Side-chain swaps in a minibinder against Paracoccus DnaA

The starting design was a helical minibinder of 78 residues, modelled with its first, third and fourth helices against the chromosomal replication initiator DnaA from Paracoccus. All structures and binding effects described here were computed, and none is an experimental finding.

Target sequence: MTDRPPSSRQLTLDLTTPPAHARSDFLPAEANRAALQALDRPQDWPSGRMLLIGPEGAGKTHLAAFWAAENGARRISASALRPDAADMLATEGGAVVVEDADHAGFAAGAEQALFHLWNLSGPRDCLLLLTARRPPRDWGLVLPDLRSRMDAMPQVHLGPPDESLLAAVLVKLFADRQLAVPAGLIDWLALHMDRDLGLARRLVAAMDDAAMSQKGPVTRRIAAELLDKLSEADA

Starting binder sequence: EIDLEELFKELFPEVLEVLENAPEEEVPEIVEELVKKKLSGIKDKKLAKKLEKFFFDIVKNSENKKEIVKTLKFFLSF

A model of the two together, with the target as the first chain:
Amino acid sequence: MTDRPPSSRQLTLDLTTPPAHARSDFLPAEANRAALQALDRPQDWPSGRMLLIGPEGAGKTHLAAFWAAENGARRISASALRPDAADMLATEGGAVVVEDADHAGFAAGAEQALFHLWNLSGPRDCLLLLTARRPPRDWGLVLPDLRSRMDAMPQVHLGPPDESLLAAVLVKLFADRQLAVPAGLIDWLALHMDRDLGLARRLVAAMDDAAMSQKGPVTRRIAAELLDKLSEADA
Amino acid sequence: EIDLEELFKELFPEVLEVLENAPEEEVPEIVEELVKKKLSGIKDKKLAKKLEKFFFDIVKNSENKKEIVKTLKFFLSF
Repeated sequence: MTDRPPSSRQLTLDLTTPPAHARSDFLPAEANRAALQALDRPQDWPSGRMLLIGPEGAGKTHLAAFWAAENGARRISASALRPDAADMLATEGGAVVVEDADHAGFAAGAEQALFHLWNLSGPRDCLLLLTARRPPRDWGLVLPDLRSRMDAMPQVHLGPPDESLLAAVLVKLFADRQLAVPAGLIDWLALHMDRDLGLARRLVAAMDDAAMSQKGPVTRRIAAELLDKLSEADA
Repeated sequence: EIDLEELFKELFPEVLEVLENAPEEEVPEIVEELVKKKLSGIKDKKLAKKLEKFFFDIVKNSENKKEIVKTLKFFLSF
């Protein structure tokens, strides 16, 4: 950890790193840097609170889980929040992750619970990390006091993964499961699948199950069939 | 000739070892040479280029060894 006070590099939207689908030369590694730097220094968060925003598949859930493990944080989906949970979640000097906060406006009592959690987190020195796909103005919040607080939260952003990041994650996922893959399969997947790290994890798990069932190597045809099946489930 | 388990077991730990032992100012050159050397034997040259780019971008966009290690550990936790 450096001796410097928090740097003047504030957590901002990276306007110089376009989404991977717009420019392949601007990499999710650069977009992720600001988010990783912020999450590495929660002591620098204004009032101990931070909002992580990124599109589906950018790795928000994995990054939040990684952060929660390092900081001893309880994790809960916004849709699972109940009004009576905030006291138990916001422990003194603790940490909480509320995932998919953009869904708080659709679950009964979730807005009241989030508002209560927000109010308790500051006085208790409890770190509060939220994840969402969209900025708070797009969450459909009806409680004006909650909307005001969410709009003021500091934010960091993740872009969608590029081909290089997706390929590296696929290599790691296959290696972890000791799966033999045909030459060229990973490059093919990185080019053709949606750039979604969660989908990559589910795909490799499905391929692992298929390989065990047939006691043989997976093929590009099997990978393509499984990918289509998993993509249809999202429809 | 492409054994992903062997590649992963060798490349990632070797990069982490370099990061632990090398002076900050030498890290980019040493990591890039290690990655190029290890990936030069891979038959799938398109995959090799994607993996090289992945490592080079992490090194290029990080302020210090600690950031590189944390980024790599993040991806190793997938």

Binder L4 and F8 on helix 1, and L47, L51 and F54 on helix 3, covered a largely nonpolar target surface that included L165, A168, V171 and I186. Binder K50 and K70 paired with acidic target residues, while binder F74 and the terminal F78 lay against target H62.

The first candidate was S77T+F78N. Binder S77 had hydrogen-bonded to target H62 and touched F66, and binder F78 had rested on target H62, V169 and L197. In simulations of the complex, the variant was predicted to bind far less favorably than the starting design. No reliable pose emerged. Loss of the large nonpolar ring was a likely cause, although the swaps were not separated.

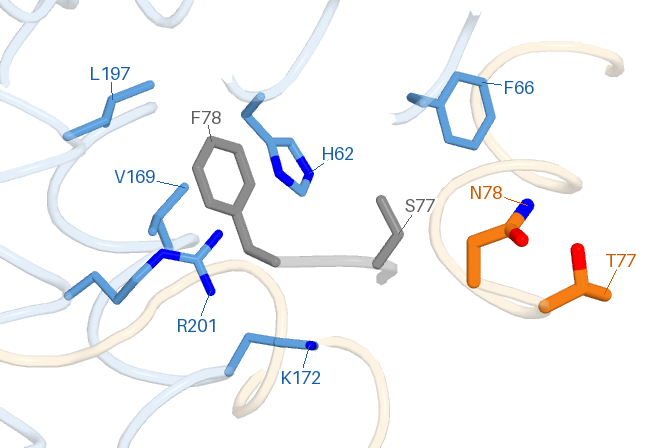
F78N and S77T laid onto the earlier pose near target H62, V169 and L197, with old side chains gray, new ones orange and target residues blue. Here and below, any dashes link polar atoms that lie close in one sampled model; the text counts only contacts that most of the models share.

D44I+S77Q replaced a binder loop aspartate that hydrogen-bonded to the backbone of target G184, along with the serine beside target H62. Following these swaps, the binder was predicted to bind about as strongly as before, and the starting design was retained. Binder I44 touched target A183, while Q77 only grazed target H62 and K172, suggesting that neither original hydrogen bond was essential.

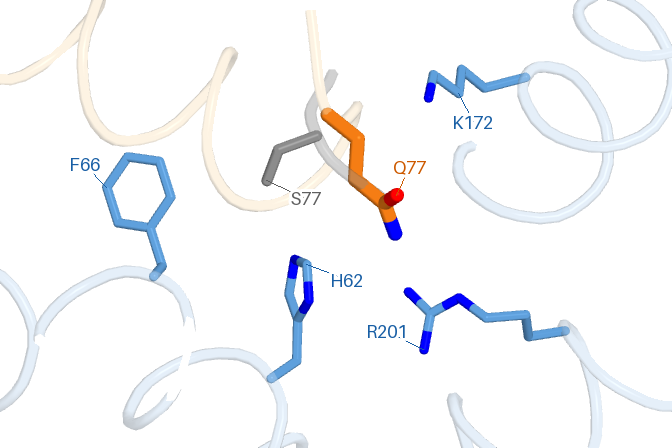
S77Q near target H62, F66, K172 and R201.

E5Q changed a helix 1 glutamate that lay against target Q178 and hydrogen-bonded to it. Introduced into the binder, it improved the predicted affinity and was carried forward. The glutamine still touched target Q178 but made no hydrogen bond. Removing a negative charge may have helped, though the contacts did not explain the gain.

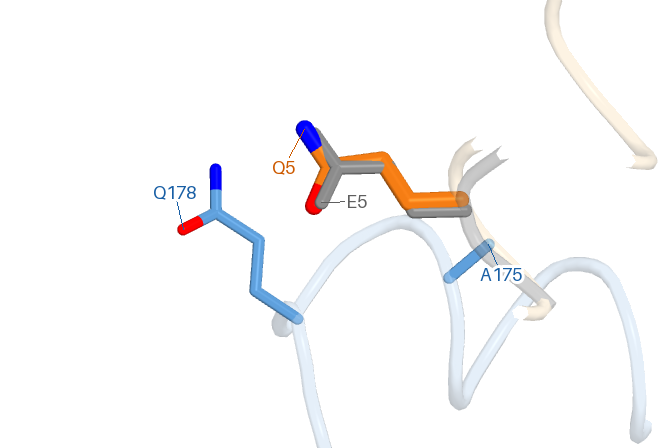
E5Q beside target A175 and Q178.

Next came D44Y+F54H+F74I. Binder D44 had brushed target G184 and D187, F54 had covered target S164, L165 and A168, and F74 had met target L36, H62, L63 and F66. The modelled variant was expected to bind far less favorably than the best design so far. In a shifted pose, Y44 had no stable partner, H54 moved to target L15, and I74 kept most of the old neighbors. The more polar histidine may have suited the F54 site poorly, but its effect was not isolated.

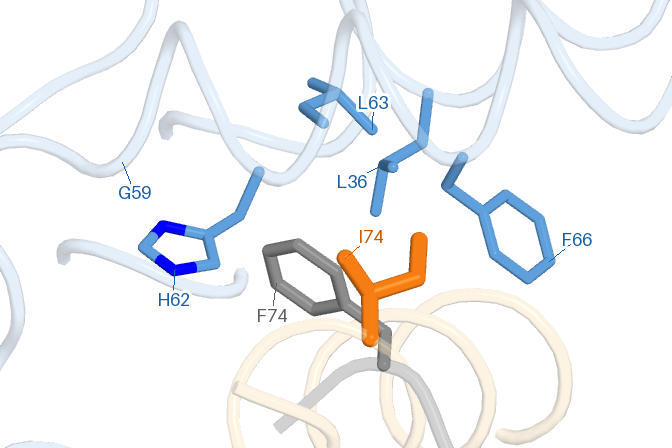
F74I among target L36, H62, L63 and F66.

F54E+E63D altered the same helix 3 phenylalanine and a binder loop residue in slight contact with target Q37. After these swaps, predicted binding was much weaker. The binder could not be placed with confidence, plausibly because burying a carboxylate against target L165 and A168 would be costly.

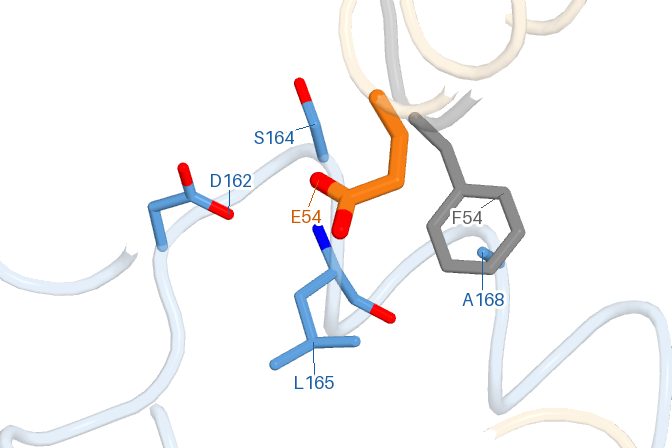
F54E near target D162, S164, L165 and A168.

In E1R+F8E+D57G, binder E1 had skimmed target V181 and A183, F8 had leaned on target K172 and A175, and D57 had sat near the like-charged target D162. Together the swaps severely compromised the computed affinity. The binder adopted a different pose in which none of the new residues held a contact. Losing the aromatic packing, or loosening helix 3 with glycine, could have outweighed any relief of repulsion.

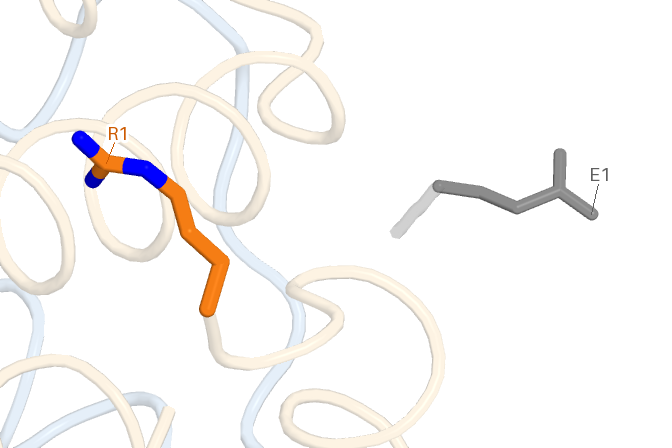
E1R with the old binder laid onto the new pose and no target residue near enough to draw.

D44S+K50R+L51N combined another swap of the loop aspartate with two on helix 3. Binder K50 had formed salt bridges with target E163 and D187, and L51 had contacted target A168 and V171. In simulations, this candidate was predicted to bind far less favorably than the best design so far. Its pose was uncertain. A polar asparagine facing nonpolar target side chains was one possible cause.

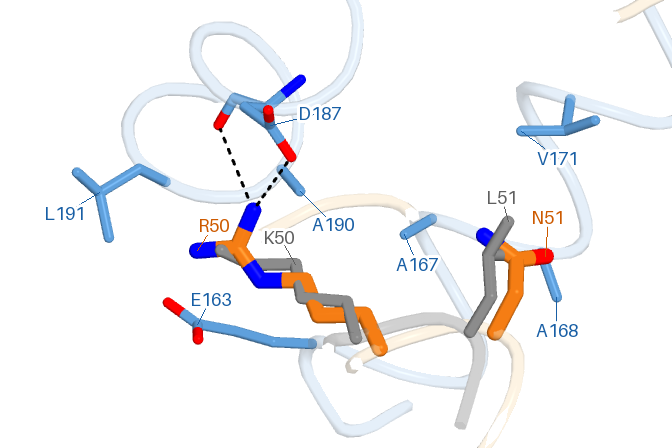
K50R and L51N near target E163, A168, V171 and D187.

L76I changed a helix 4 leucine that only just reached target K172. Following the swap, the binder was predicted to bind more weakly. The model did show a backbone hydrogen bond between I76 and target K172, so the contacts did not account for the loss. Isoleucine branches at its beta carbon and may have fitted the helix less well.

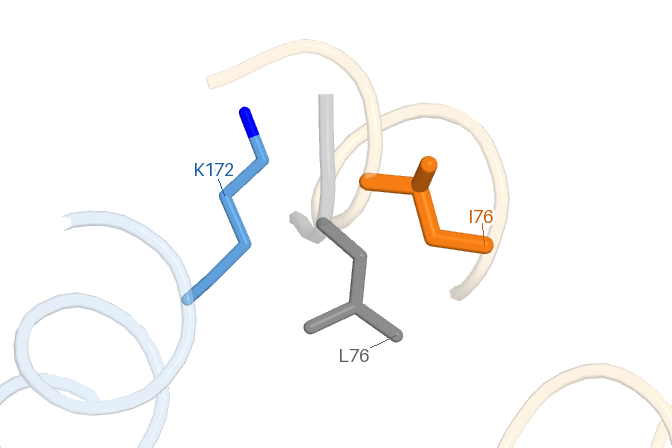
L76I beside target K172.

F8Y+L51M+L76Y exchanged the binder's ring on target K172 and A175, its leucine on target A168 and V171, and its leucine near target K172. Predicted affinity was roughly conserved, and the swaps were not kept. Y8 lay on target V171 and K172, M51 retained the leucine's partners, and Y76 remained peripheral. These positions appeared to tolerate other bulky, largely nonpolar residues.

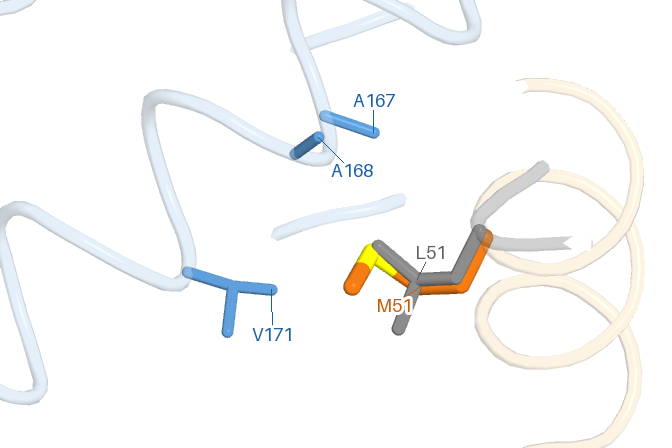
L51M beside target A167, A168 and V171.

K50R+L76V again changed the lysine bridging target E163 and D187 and the leucine near target K172. In the modelled complex, the variant was expected to bind far less favorably than the best design so far. R50 preserved both salt bridges and V76 made a backbone hydrogen bond to target K172, but binder F74 lost its backbone hydrogen bond to target H62 and its contact with F66. Beta branching at position 76 may again have disturbed helix 4, though arginine could also have contributed.

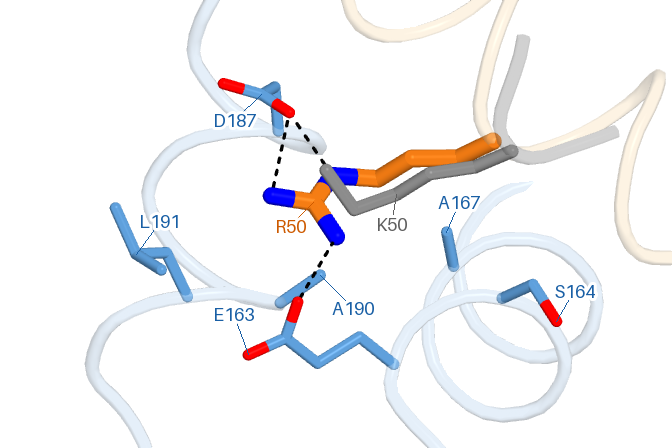
K50R among target E163, A167, D187 and A190.

K9M+T71R replaced a helix 1 lysine with no stable target contact and a helix 4 threonine that touched target L36. With these swaps, the binder was predicted to bind more strongly, and both were carried forward. R71 kept the contact with target L36 and added a salt bridge to D40, while binder F75 moved from target L165 to A168 and V169. M9 had no steady partner in this model, making the new charge pair the likelier, though unproven, explanation.

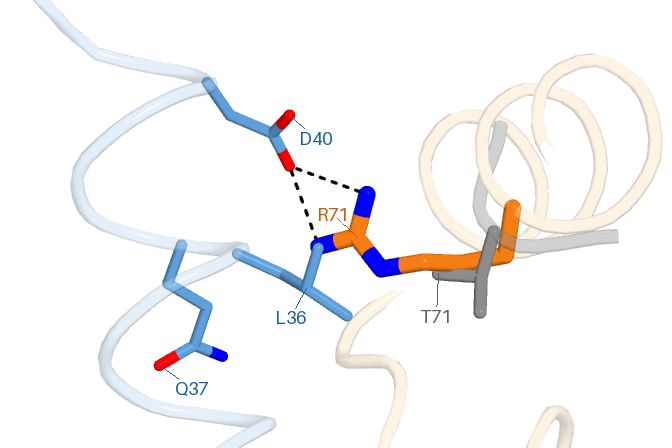
T71R beside target L36, Q37 and D40.

K50N+K53H+F54S lay entirely on helix 3, where K50 had paired with target D187, K53 had paired with target D162, and F54 had covered target S164, L165 and A168. Introduced together, the swaps greatly reduced the predicted affinity. N50 touched target S164 and A167, H53 hydrogen-bonded to target S164, and S54 bonded to the target backbone at S164 and L165. These polar contacts apparently could not replace the ring and salt bridges.

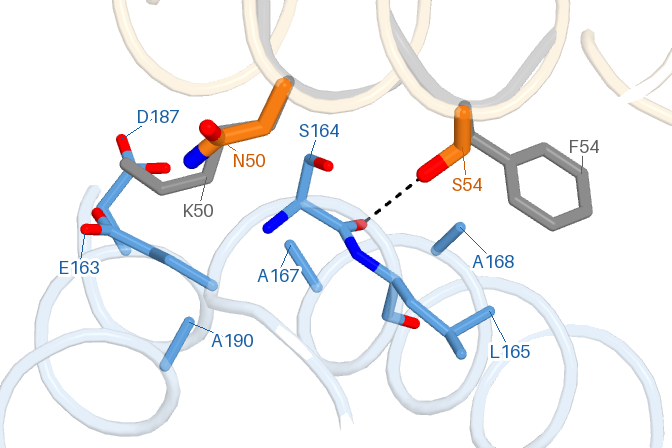
K50N and F54S near target S164, L165, A167 and D187.

In K46R+K50L+F74L, binder K46 had touched target D187, K50 had bridged to that aspartate while lying along target E163, A167 and A190, and F74 had contacted target H62, L63 and F66. The variant was predicted to bind more favorably and became the best design so far. R46 formed salt bridges with target E163 and D187, L50 lay on target E163, S164 and A167, and L74 kept the ring's partners. Binder Q5 also gained nonpolar contacts as L4 and F8 lost some. Arginine seemed to take over charge pairing from position 50, but no single swap could be credited.

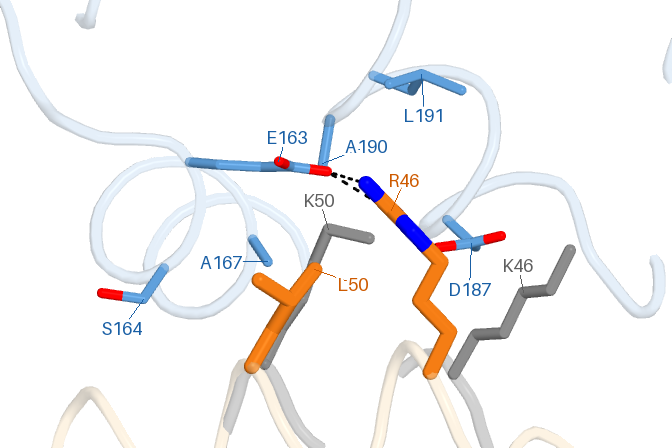
K50L and K46R near target E163, S164, A167 and D187.

L47M changed a helix 3 leucine resting on target I186. Afterward, the binder was expected to bind about as strongly as before, and leucine was retained. Methionine additionally reached target A167 and D187, while binder R46 lost its packing against that aspartate, so gains and losses may have cancelled.

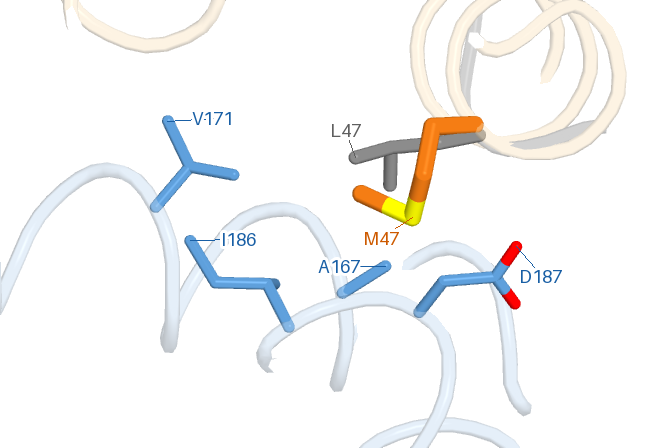
L47M among target A167, V171, I186 and D187.

F78E replaced the terminal ring, which had nestled among target H62, V169, L173, L197 and R201. On its own, this swap sharply compromised the predicted affinity. The pose shifted, and the glutamate lay against target A20 and R23 instead. The largely nonpolar pocket probably could not accommodate the charged side chain.

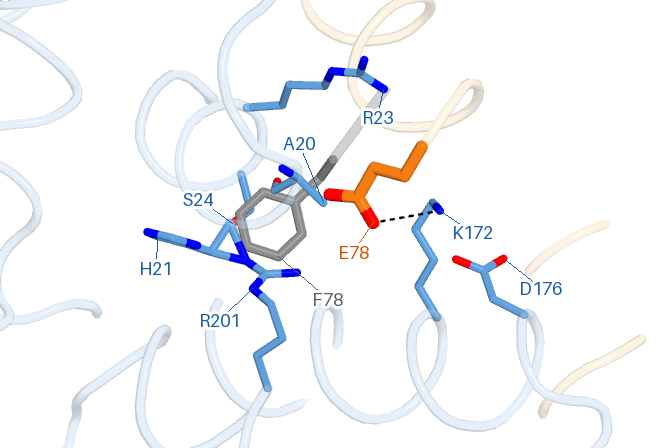
F78E with target A20, R23, K172 and R201.

R46N+L74Y changed the arginine paired with target E163 and D187 and the leucine against target H62, L63 and F66. In simulations, the variant was predicted to bind less favorably than the best design so far. The pose shifted, N46 hydrogen-bonded to target D187, and Y74 kept its packing but lost the backbone hydrogen bond to target H62. The missing salt bridges, the larger ring or both may have been responsible.

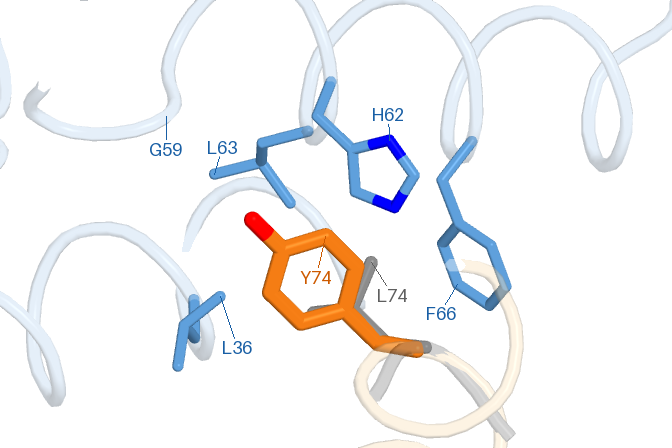
L74Y among target L36, H62, L63 and F66.

The best design overall carried E5Q+K9M+K46R+K50L+T71R+F74L. It had a confidently modelled interface and was predicted to bind far more favorably than the starting design.

Final binder sequence: EIDLQELFMELFPEVLEVLENAPEEEVPEIVEELVKKKLSGIKDKRLAKLLEKFFFDIVKNSENKKEIVKRLKLFLSF

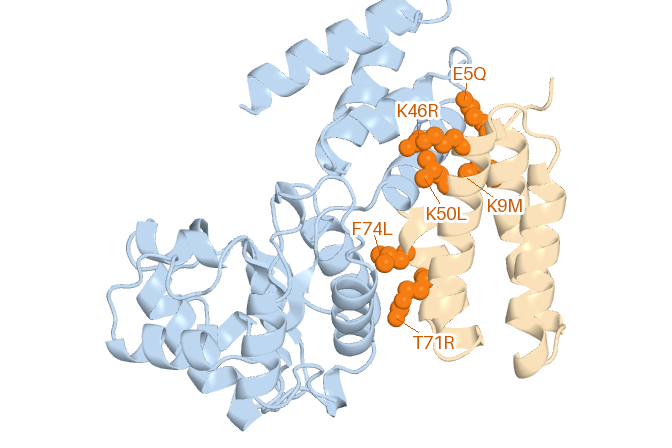
The final complex, with the target pale blue, the binder pale orange and side chains that differ from the start as orange spheres.

Overall, the predictions favored a binder with phenylalanine at position 78, in the pocket around target V169, L173 and L197, and probably at 54, over target L165 and A168. Bulky nonpolar residues suited binder positions 8, 47, 51 and 74. Around this core, the favored design paired R46 with target E163 and D187, and K70 and R71 with target D40, while leucine served at 50 when R46 was present. Neutral glutamine was preferred to glutamate at binder position 5, and M9 ultimately lay on target K172 and A175. The predictions argued against beta-branched residues at binder position 76 and against trading nonpolar side chains for strongly polar or charged ones at 78 and, on the evidence of combined swaps only, at 8, 51 and 54.